Design review: a minibinder against a bacterial LysM domain-containing protein

A tryptophan stood out at the binding site on this target, a bacterial LysM domain-containing protein. It sat in a helix between a leucine and a lysine, with loops nearby offering charged side chains and backbone groups. Structures and outcomes alike were computed rather than measured, so every statement about binding is a prediction drawn from a modeled interface.

Target sequence: MSFFSFIKDVGEKILGLASAAEINAADLKKDLDALGLDTKDLTVELDGDNVVLKGTAKDQETLEKAVLEVGNKLGIAGVKTDGVKVASAGEESRFYEVKKGDTLWKIAEECYGKGKGAQYNVIFEANTPMLKHPDKIFPGQKLRIPAL

Starting binder, 85 residues: QSYIASTAQNALDKFERLLELAKKYSDNKKAIKALAKLVKEQKKFAKKAKRLNIDSDELHRQYERLFDKVADFIEEYFPFLAHLL

Predicted structure:
Amino acid sequence: MSFFSFIKDVGEKILGLASAAEINAADLKKDLDALGLDTKDLTVELDGDNVVLKGTAKDQETLEKAVLEVGNKLGIAGVKTDGVKVASAGEESRFYEVKKGDTLWKIAEECYGKGKGAQYNVIFEANTPMLKHPDKIFPGQKLRIPAL
Amino acid sequence: QSYIASTAQNALDKFERLLELAKKYSDNKKAIKALAKLVKEQKKFAKKAKRLNIDSDELHRQYERLFDKVADFIEEYFPFLAHLL
């Protein structure tokens, strides 16, 4: 997949805030590299509301985590990856858009079946280090859903 | 601390914030009083979840039902806050 869609604007307007974050490529790259995902060989550019990733990702997991880190930022509508080479090919993950009232427990039941809520930690681990806590997710956020 | 206990505490923190915003920006005193009672229910559940410190399907269903009850009330009586849910 060479393009990932994201929810651009979540929650920003009703508080009467001039709160649309100014987005620049250097800050996105800085935040991405701070995660320790071995993303130094990726460059980050902006094309309007879209992030453009270029360069080389170690593997599919690294690419997907980089996509989610930059794409879940407020103000981003998409991430383009056609300029990225994946050094070690792998299977693409399913992605899930967090809904109001979701927990990782509920998402695990939705994605893996009734009674599978305890598998929430599998989803959490597939989204580290972008998720810092398994209970800290927000509506409109996209997550990787690994196969069991 | 169990996942459900942590999740219930985060919901309580969110609903307490929404109650303060309702008090600040709405004149509907009856709805504000009703919301405060629902937030007390959420607080009671959060304390129960912390005390039990377990993760189970039944406890998560209890969490979900209470979350939906408070969220539905906010959507109906304080729609200007609904996007913060």
């Amino acid at each position: 997949m060479s393009f990932f869609s994201f929810i651009k604007d979540v929650g920003e307007k009703i508080l009467g805030l001039a709160s649309a974050a100014e987005i620049n490529a250097a800050d996105l790259k800085k935040d991405l590299d701070a995660l320790g995902l071995d993303t130094k060989d990726l460059t980050v550019e902006l094309d309007g509301d879209n992030v453009v990733l270029k360069g080389t990702a170690k593997d599919q997991e690294t690419l997907e985590k980089a996509v989610l880190e930059v794409g879940n930022k407020l103000g981003i509508a998409g991430v383009k990856t056609d300029g990225v080479k994946v050094a070690s090919a792998g299977e693409e993950s399913r992605f899930y858009e967090v809904k109001k009232g979701d927990t990782l427990w509920k998402i695990a039941e939705e994605c893996y079946g009734k009674g599978k809520g305890a598998q929430y930690n599998v989803i959490f681990e597939a989204n580290t280090p972008m998720l810092k806590h398994p209970d800290k997710i927000f509506p409109g956020q996209k997550l990787r859903i690994p196969a069991l | 601390q169990s996942y459900i206990a942590s999740t219930a505490q985060n919901a309580l923190d969110k609903f307490e914030r929404l109650l303060e915003l309702a008090k600040k920006y709405s004149d509907n005193k009856k709805a504000i009083k009703a919301l405060a009672k629902l937030v007390k229910e959420q607080k009671k559940f959060a304390k129960k979840a912390k005390r039990l410190n377990i993760d189970s399907d039944e406890l998560h269903r209890q969490y979900e039902r209470l979350f939906d009850k408070v969220a539905d009330f906010i959507e109906e009586y304080f729609p200007f806050l609904a996007h913060l849910l």

In the starting model, Y3 in the binder's first helix lay among target T103, L104, W105, Y120, P134 and D135, hydrogen bonding to the backbone of L104 and P134. Binder S6 and N10 met the target loop around D135, while the binder's third helix ran past target K100, G101, T103, W105, K106 and E109. All substitutions below were in the binder.

Step 1. Y63I replaced a third-helix tyrosine that rested against target T103. If this substitution were made, the prediction ran, binding would probably be severely compromised. The variant had no reliable placement on the target, so no new contacts could be read. Isoleucine, shorter and branched near the backbone, may have failed to fill the ring's space. The starting design remained the running best.

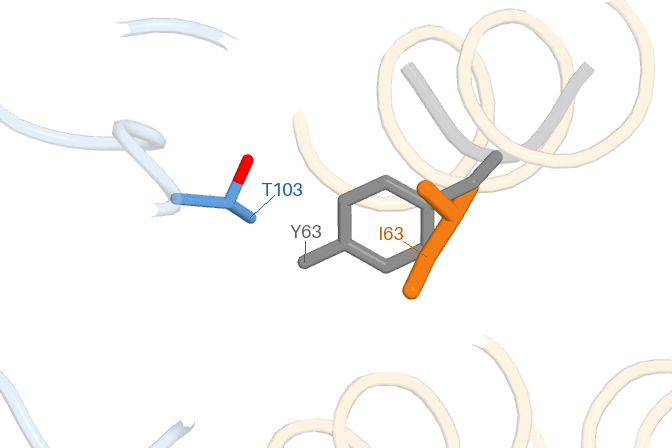
Y63I beside target T103, with the old side chain in gray, the new one in orange and the target in blue. Only one of the repeated predictions is pictured each time, with dashes for its possible hydrogen bonds; the text counts only contacts that most of the models share.

Step 2. T7Y+Y63W changed residues in the first and third helices, both of which touched target T103. Carrying the pair, the binder was expected to attach far less firmly than the running best, and neither was kept. The complex again could not be modeled with confidence. Enlarging both side chains around the same threonine may have crowded it, though their separate effects were unknown.

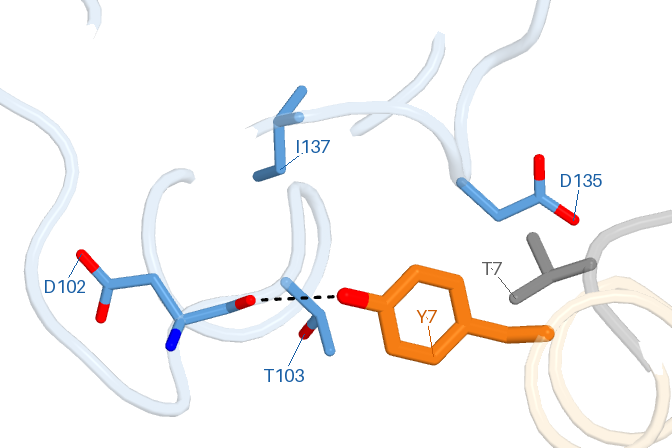
T7Y with target D102, T103, D135 and I137.

Step 3. D57S+H60W altered the third helix, where D57 lay near the like charge of target E109, and H60 hydrogen bonded to target T103 while touching it, W105 and K106. Placed in the running best, the pair seemed unfavorable to predicted binding and was dropped. S57 grazed target W105, and W60 lay against target T103 and W105 without the hydrogen bond or the K106 contact. Binder Y3 and T7 lost touch with target T103, and binder S6 traded close contact with target D135 for a hydrogen bond. The bulky indole may have disturbed the fit enough to outweigh any relief of charge repulsion.

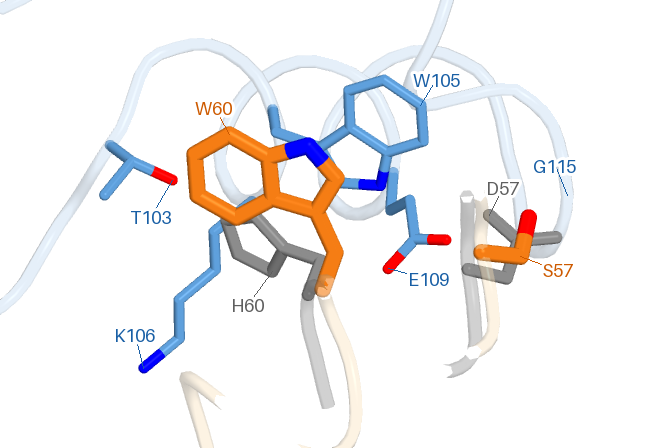
D57S+H60W with target T103, W105, K106, E109 and G115.

Step 4. E75R reversed the charge of a third-helix glutamate that formed a salt bridge with target K100. Were it made, binding would probably be much weaker, according to the model, so the running best stood. No dependable bound arrangement emerged. A likely cause was that arginine set a positive charge against the lysine, turning attraction into repulsion.

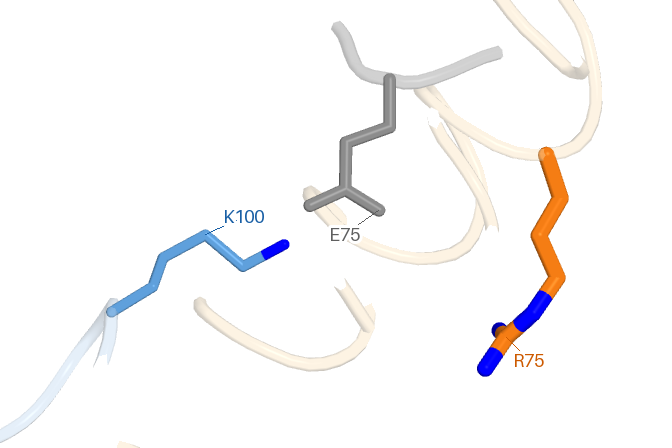
E75R near target K100, with the variant laid onto the earlier design's pose.

Step 5. R17K exchanged one basic residue for another at a first-helix position with no steady hold on the target. With it, the binder was predicted to attach more firmly, and this variant became the running best. K17 brushed target L15 and binder E64 came against target K106, while target T103 lost its contact with binder T7 and its hydrogen bond with binder H60. These mixed shifts did not clearly explain the gain.

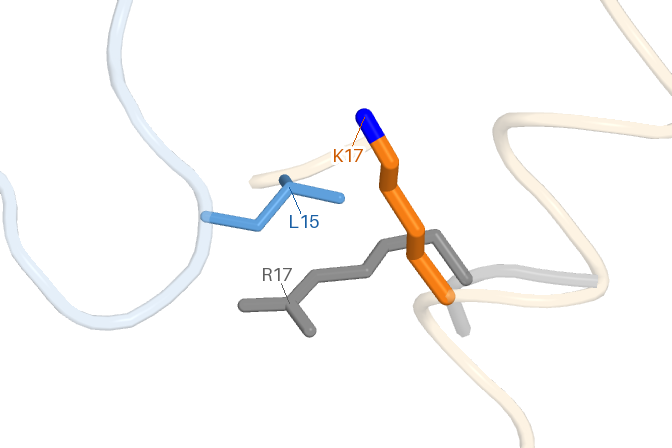
R17K beside target L15.

Step 6. E75R was tried again, now alongside K17, with the glutamate still bridged to target K100. In this running best it appeared strongly unfavorable to computed binding and was discarded. The binder once more lacked a credible position on the target. The repeat supported the inference that a positive charge suited this position poorly.

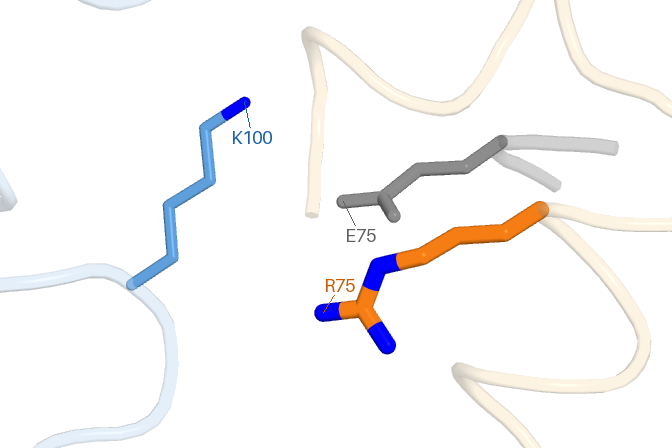
E75R beside target K100.

Step 7. D55A+E75A removed two acids: D55, a loop residue leaning on target W105, and E75, the salt-bridge partner of target K100. If both were made, predicted binding would be badly compromised, and the running best was left alone. A55 still touched target W105, whereas A75 made no lasting contact. The lost bridge was the more visible explanation, but the aspartate might also have supported the binder's loop, and neither substitution was tested alone.

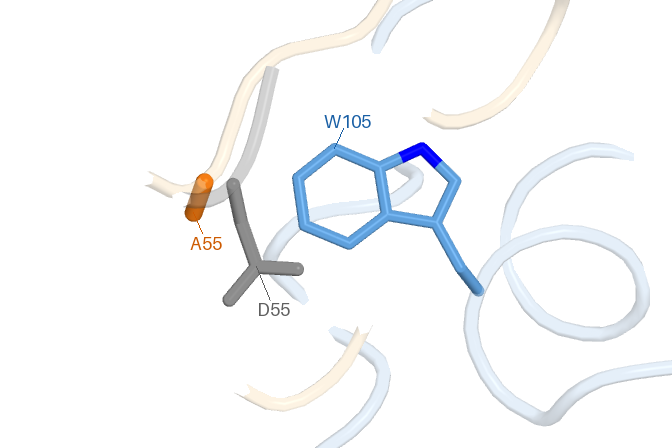
D55A beside target W105.

Step 8. F67W+L84D changed a third-helix phenylalanine lying over target K100 and G101, and a fourth-helix leucine touching target L15. Carrying both, the binder was expected to hold the target more firmly, and they joined R17K in the running best. W67 kept the same partners. D84 nestled against target I14 and L15 and hydrogen bonded to the backbone of target L15 and G16. The backbone of binder A82 gained a hydrogen bond to target K100, which lost its bridge to binder E75 and its close contact with binder L85. A carboxylate is well suited to accepting hydrogen bonds from a loop's backbone amides, so D84 plausibly supplied a new anchor, though this step could not divide the credit.

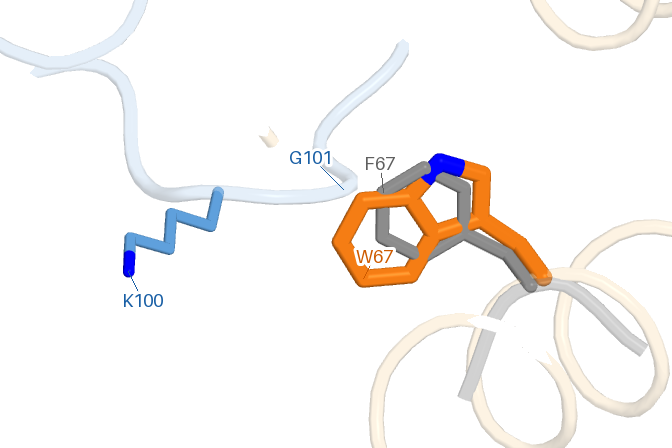
F67W with target K100 and G101.

Step 9. D84N+L85I altered the aspartate holding target I14, L15 and G16, and the terminal leucine, which skimmed target K100 and P139. In the running best, the pair seemed detrimental to modeled binding and was not retained. N84 had no stable contact, while I85 settled against target K100. Binder H60 regained its hydrogen bond and contact with target T103, binder E75 its bridge to target K100, and binder E64 left target K106. Releasing the target loop probably cost more than the restored contacts returned.

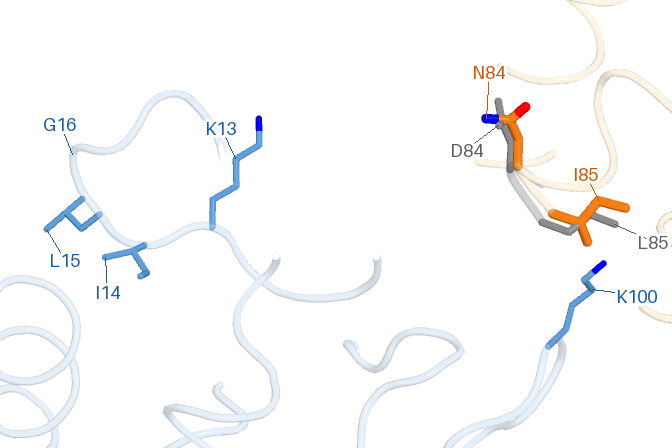
D84N+L85I with target K13, I14, L15, G16 and K100.

Step 10. S6R replaced a first-helix serine that hydrogen bonded to target D135. If it were made, binding would probably be about the same, by the model's estimate, so serine stayed. R6 lay along target D135 and formed a salt bridge with it. The cost of ordering and partly desolvating a long, charged side chain may have cancelled the attraction.

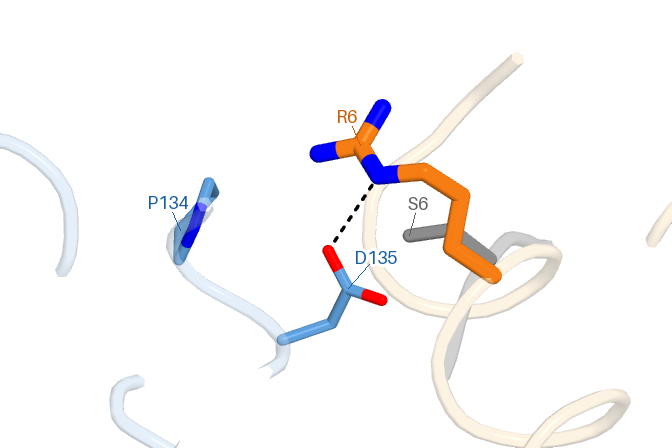
S6R with target P134 and D135.

Step 11. V39I lengthened a second-helix residue that had no regular contact with the target. Bearing it, the binder was predicted to attach with roughly equal firmness, and the running best was unchanged. I39 also stayed clear of the target. Binder H60 re-engaged target T103 and binder E75 bridged to target K100, while binder Y3 lost side-chain contact with target L104, binder E64 left target K106, and binder A82 lost its bond to target K100. These distant changes may have reflected similarly favorable arrangements more than any direct effect of isoleucine.

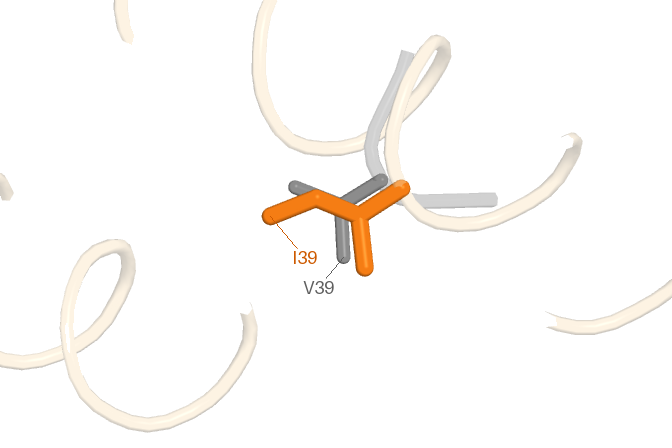
V39I, with no target residue close enough to be drawn.

Step 12. N10Y replaced a first-helix asparagine that hydrogen bonded to both the backbone and the side chain of target D135. Set into the running best, it appeared unfavorable to predicted binding and was rejected. Y10 leaned on target K136 without those bonds, and binder E64 lost touch with target K106. The small amide probably matched the loop's polar groups in a way the long aromatic side chain could not.

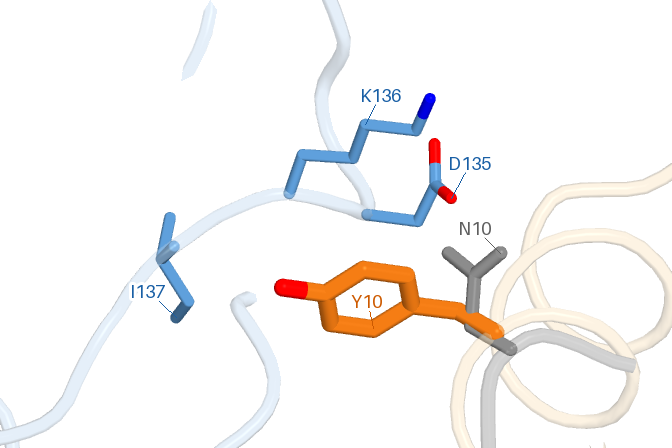
N10Y with target D135, K136 and I137.

Step 13. E75P+A82P put prolines in the third and fourth helices, where E75 now only grazed target K100 and the A82 backbone hydrogen bonded to it. Had they been adopted, binding would be expected to suffer greatly, so the running best held. Neither proline kept a steady target contact. The backbone of binder H83 took up a bond to target K100 and binder H60 returned to target T103, but binder Y3 and E64 lost close contact with target L104 and K106, respectively. Proline lacks the amide hydrogen that helices rely on, so distortion of either helix was a reasonable inference.

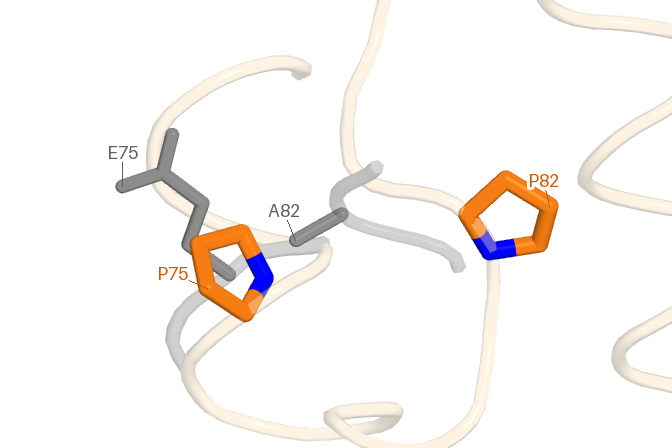
E75P+A82P, with the old binder laid onto the new pose and no target residue close enough to be drawn.

Step 14. H60I+H83Q replaced a third-helix histidine resting on target W105 and a fourth-helix histidine touching target G16. Carrying these, the binder was computed to attach far less firmly than the running best, and both were set aside. No trustworthy complex was obtained. Isoleucine may have fitted poorly where a flat ring had met the target's tryptophan, but a contribution from H83Q could not be excluded.

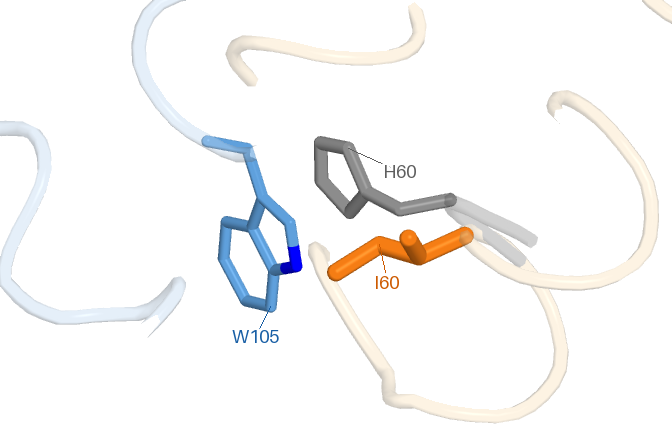
H60I near target W105, with the variant laid onto the earlier design's pose.

Step 15. H83V changed only the histidine against target G16. It seemed largely inconsequential for predicted binding, and the running best kept H83. V83 made no persistent contact, binder H60 and E75 recovered their bonds to target T103 and K100, and binder E64 left target K106. The histidine's contact thus looked dispensable. That pointed toward H60I as the trouble in step 14, although valine and glutamine need not behave alike.

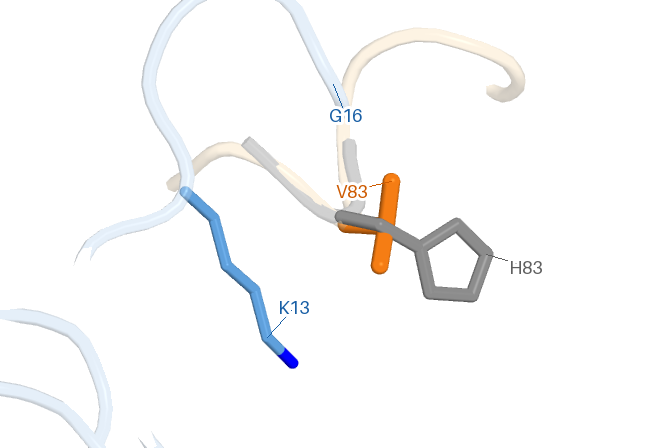
H83V with target K13 and G16.

Step 16. D84N, on its own, neutralized the aspartate that touched target I14 and L15 and bonded to the backbone of target L15 and G16. If it were made, modeled binding would probably be compromised, so the running best kept D84. N84 lost its hold on the loop, while binder H60 regained target T103 and binder E64 left target K106. Asparagine is nearly the same size as aspartate, which suggested that the charged carboxylate was what mattered. This substitution could also have accounted for the loss in step 9.

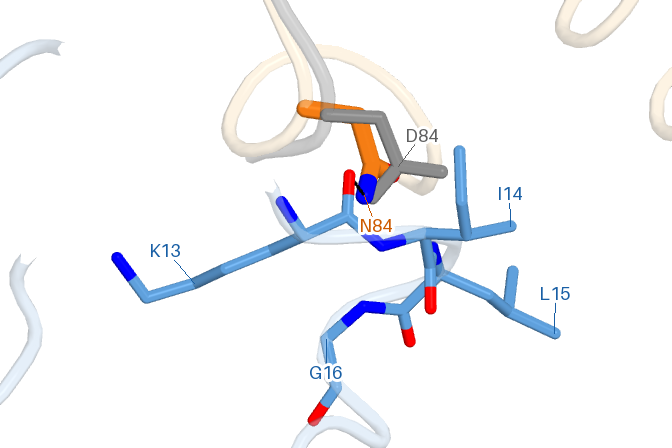
D84N with target K13, I14, L15 and G16.

The best design overall was R17K+F67W+L84D, which had a confidently modeled interface and was predicted to bind better than the start.

Final sequence: QSYIASTAQNALDKFEKLLELAKKYSDNKKAIKALAKLVKEQKKFAKKAKRLNIDSDELHRQYERLWDKVADFIEEYFPFLAHDL

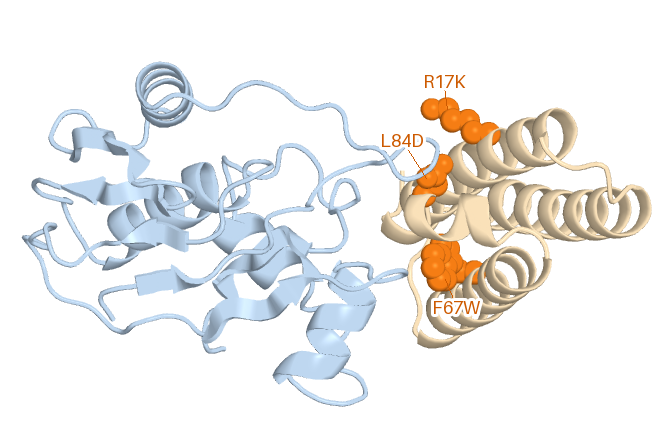
The whole final complex, with the target in pale blue, the binder in pale orange and the side chains that differ from the start as orange spheres.

The predictions favored a binder that combined rings around target T103 and W105 with short polar side chains reaching the target's loop backbones. The clearest single-substitution evidence supported an aspartate at binder position 84, facing target L15 and G16, an asparagine at 10, facing target D135, and a tyrosine at 63, against target T103. Binder Y3 sat at the heart of the site but was never varied. Histidine at binder position 60, beside target W105, looked worth keeping, though it was changed only in pairs. Lysine was preferred to arginine at binder position 17 for unclear reasons, and the benefit of binder W67 over phenylalanine was never isolated. Every variant lacking binder E75 fared far worse, even though its salt bridge to target K100 was absent from the final model.

The predictions tolerated S6R, V39I and H83V without rewarding them. They weighed against a positive charge at binder position 75, a neutral amide at 84 and a bulky ring at 10. On the evidence of paired substitutions, they also disfavored added bulk around target T103 and prolines in the binder's last two helices.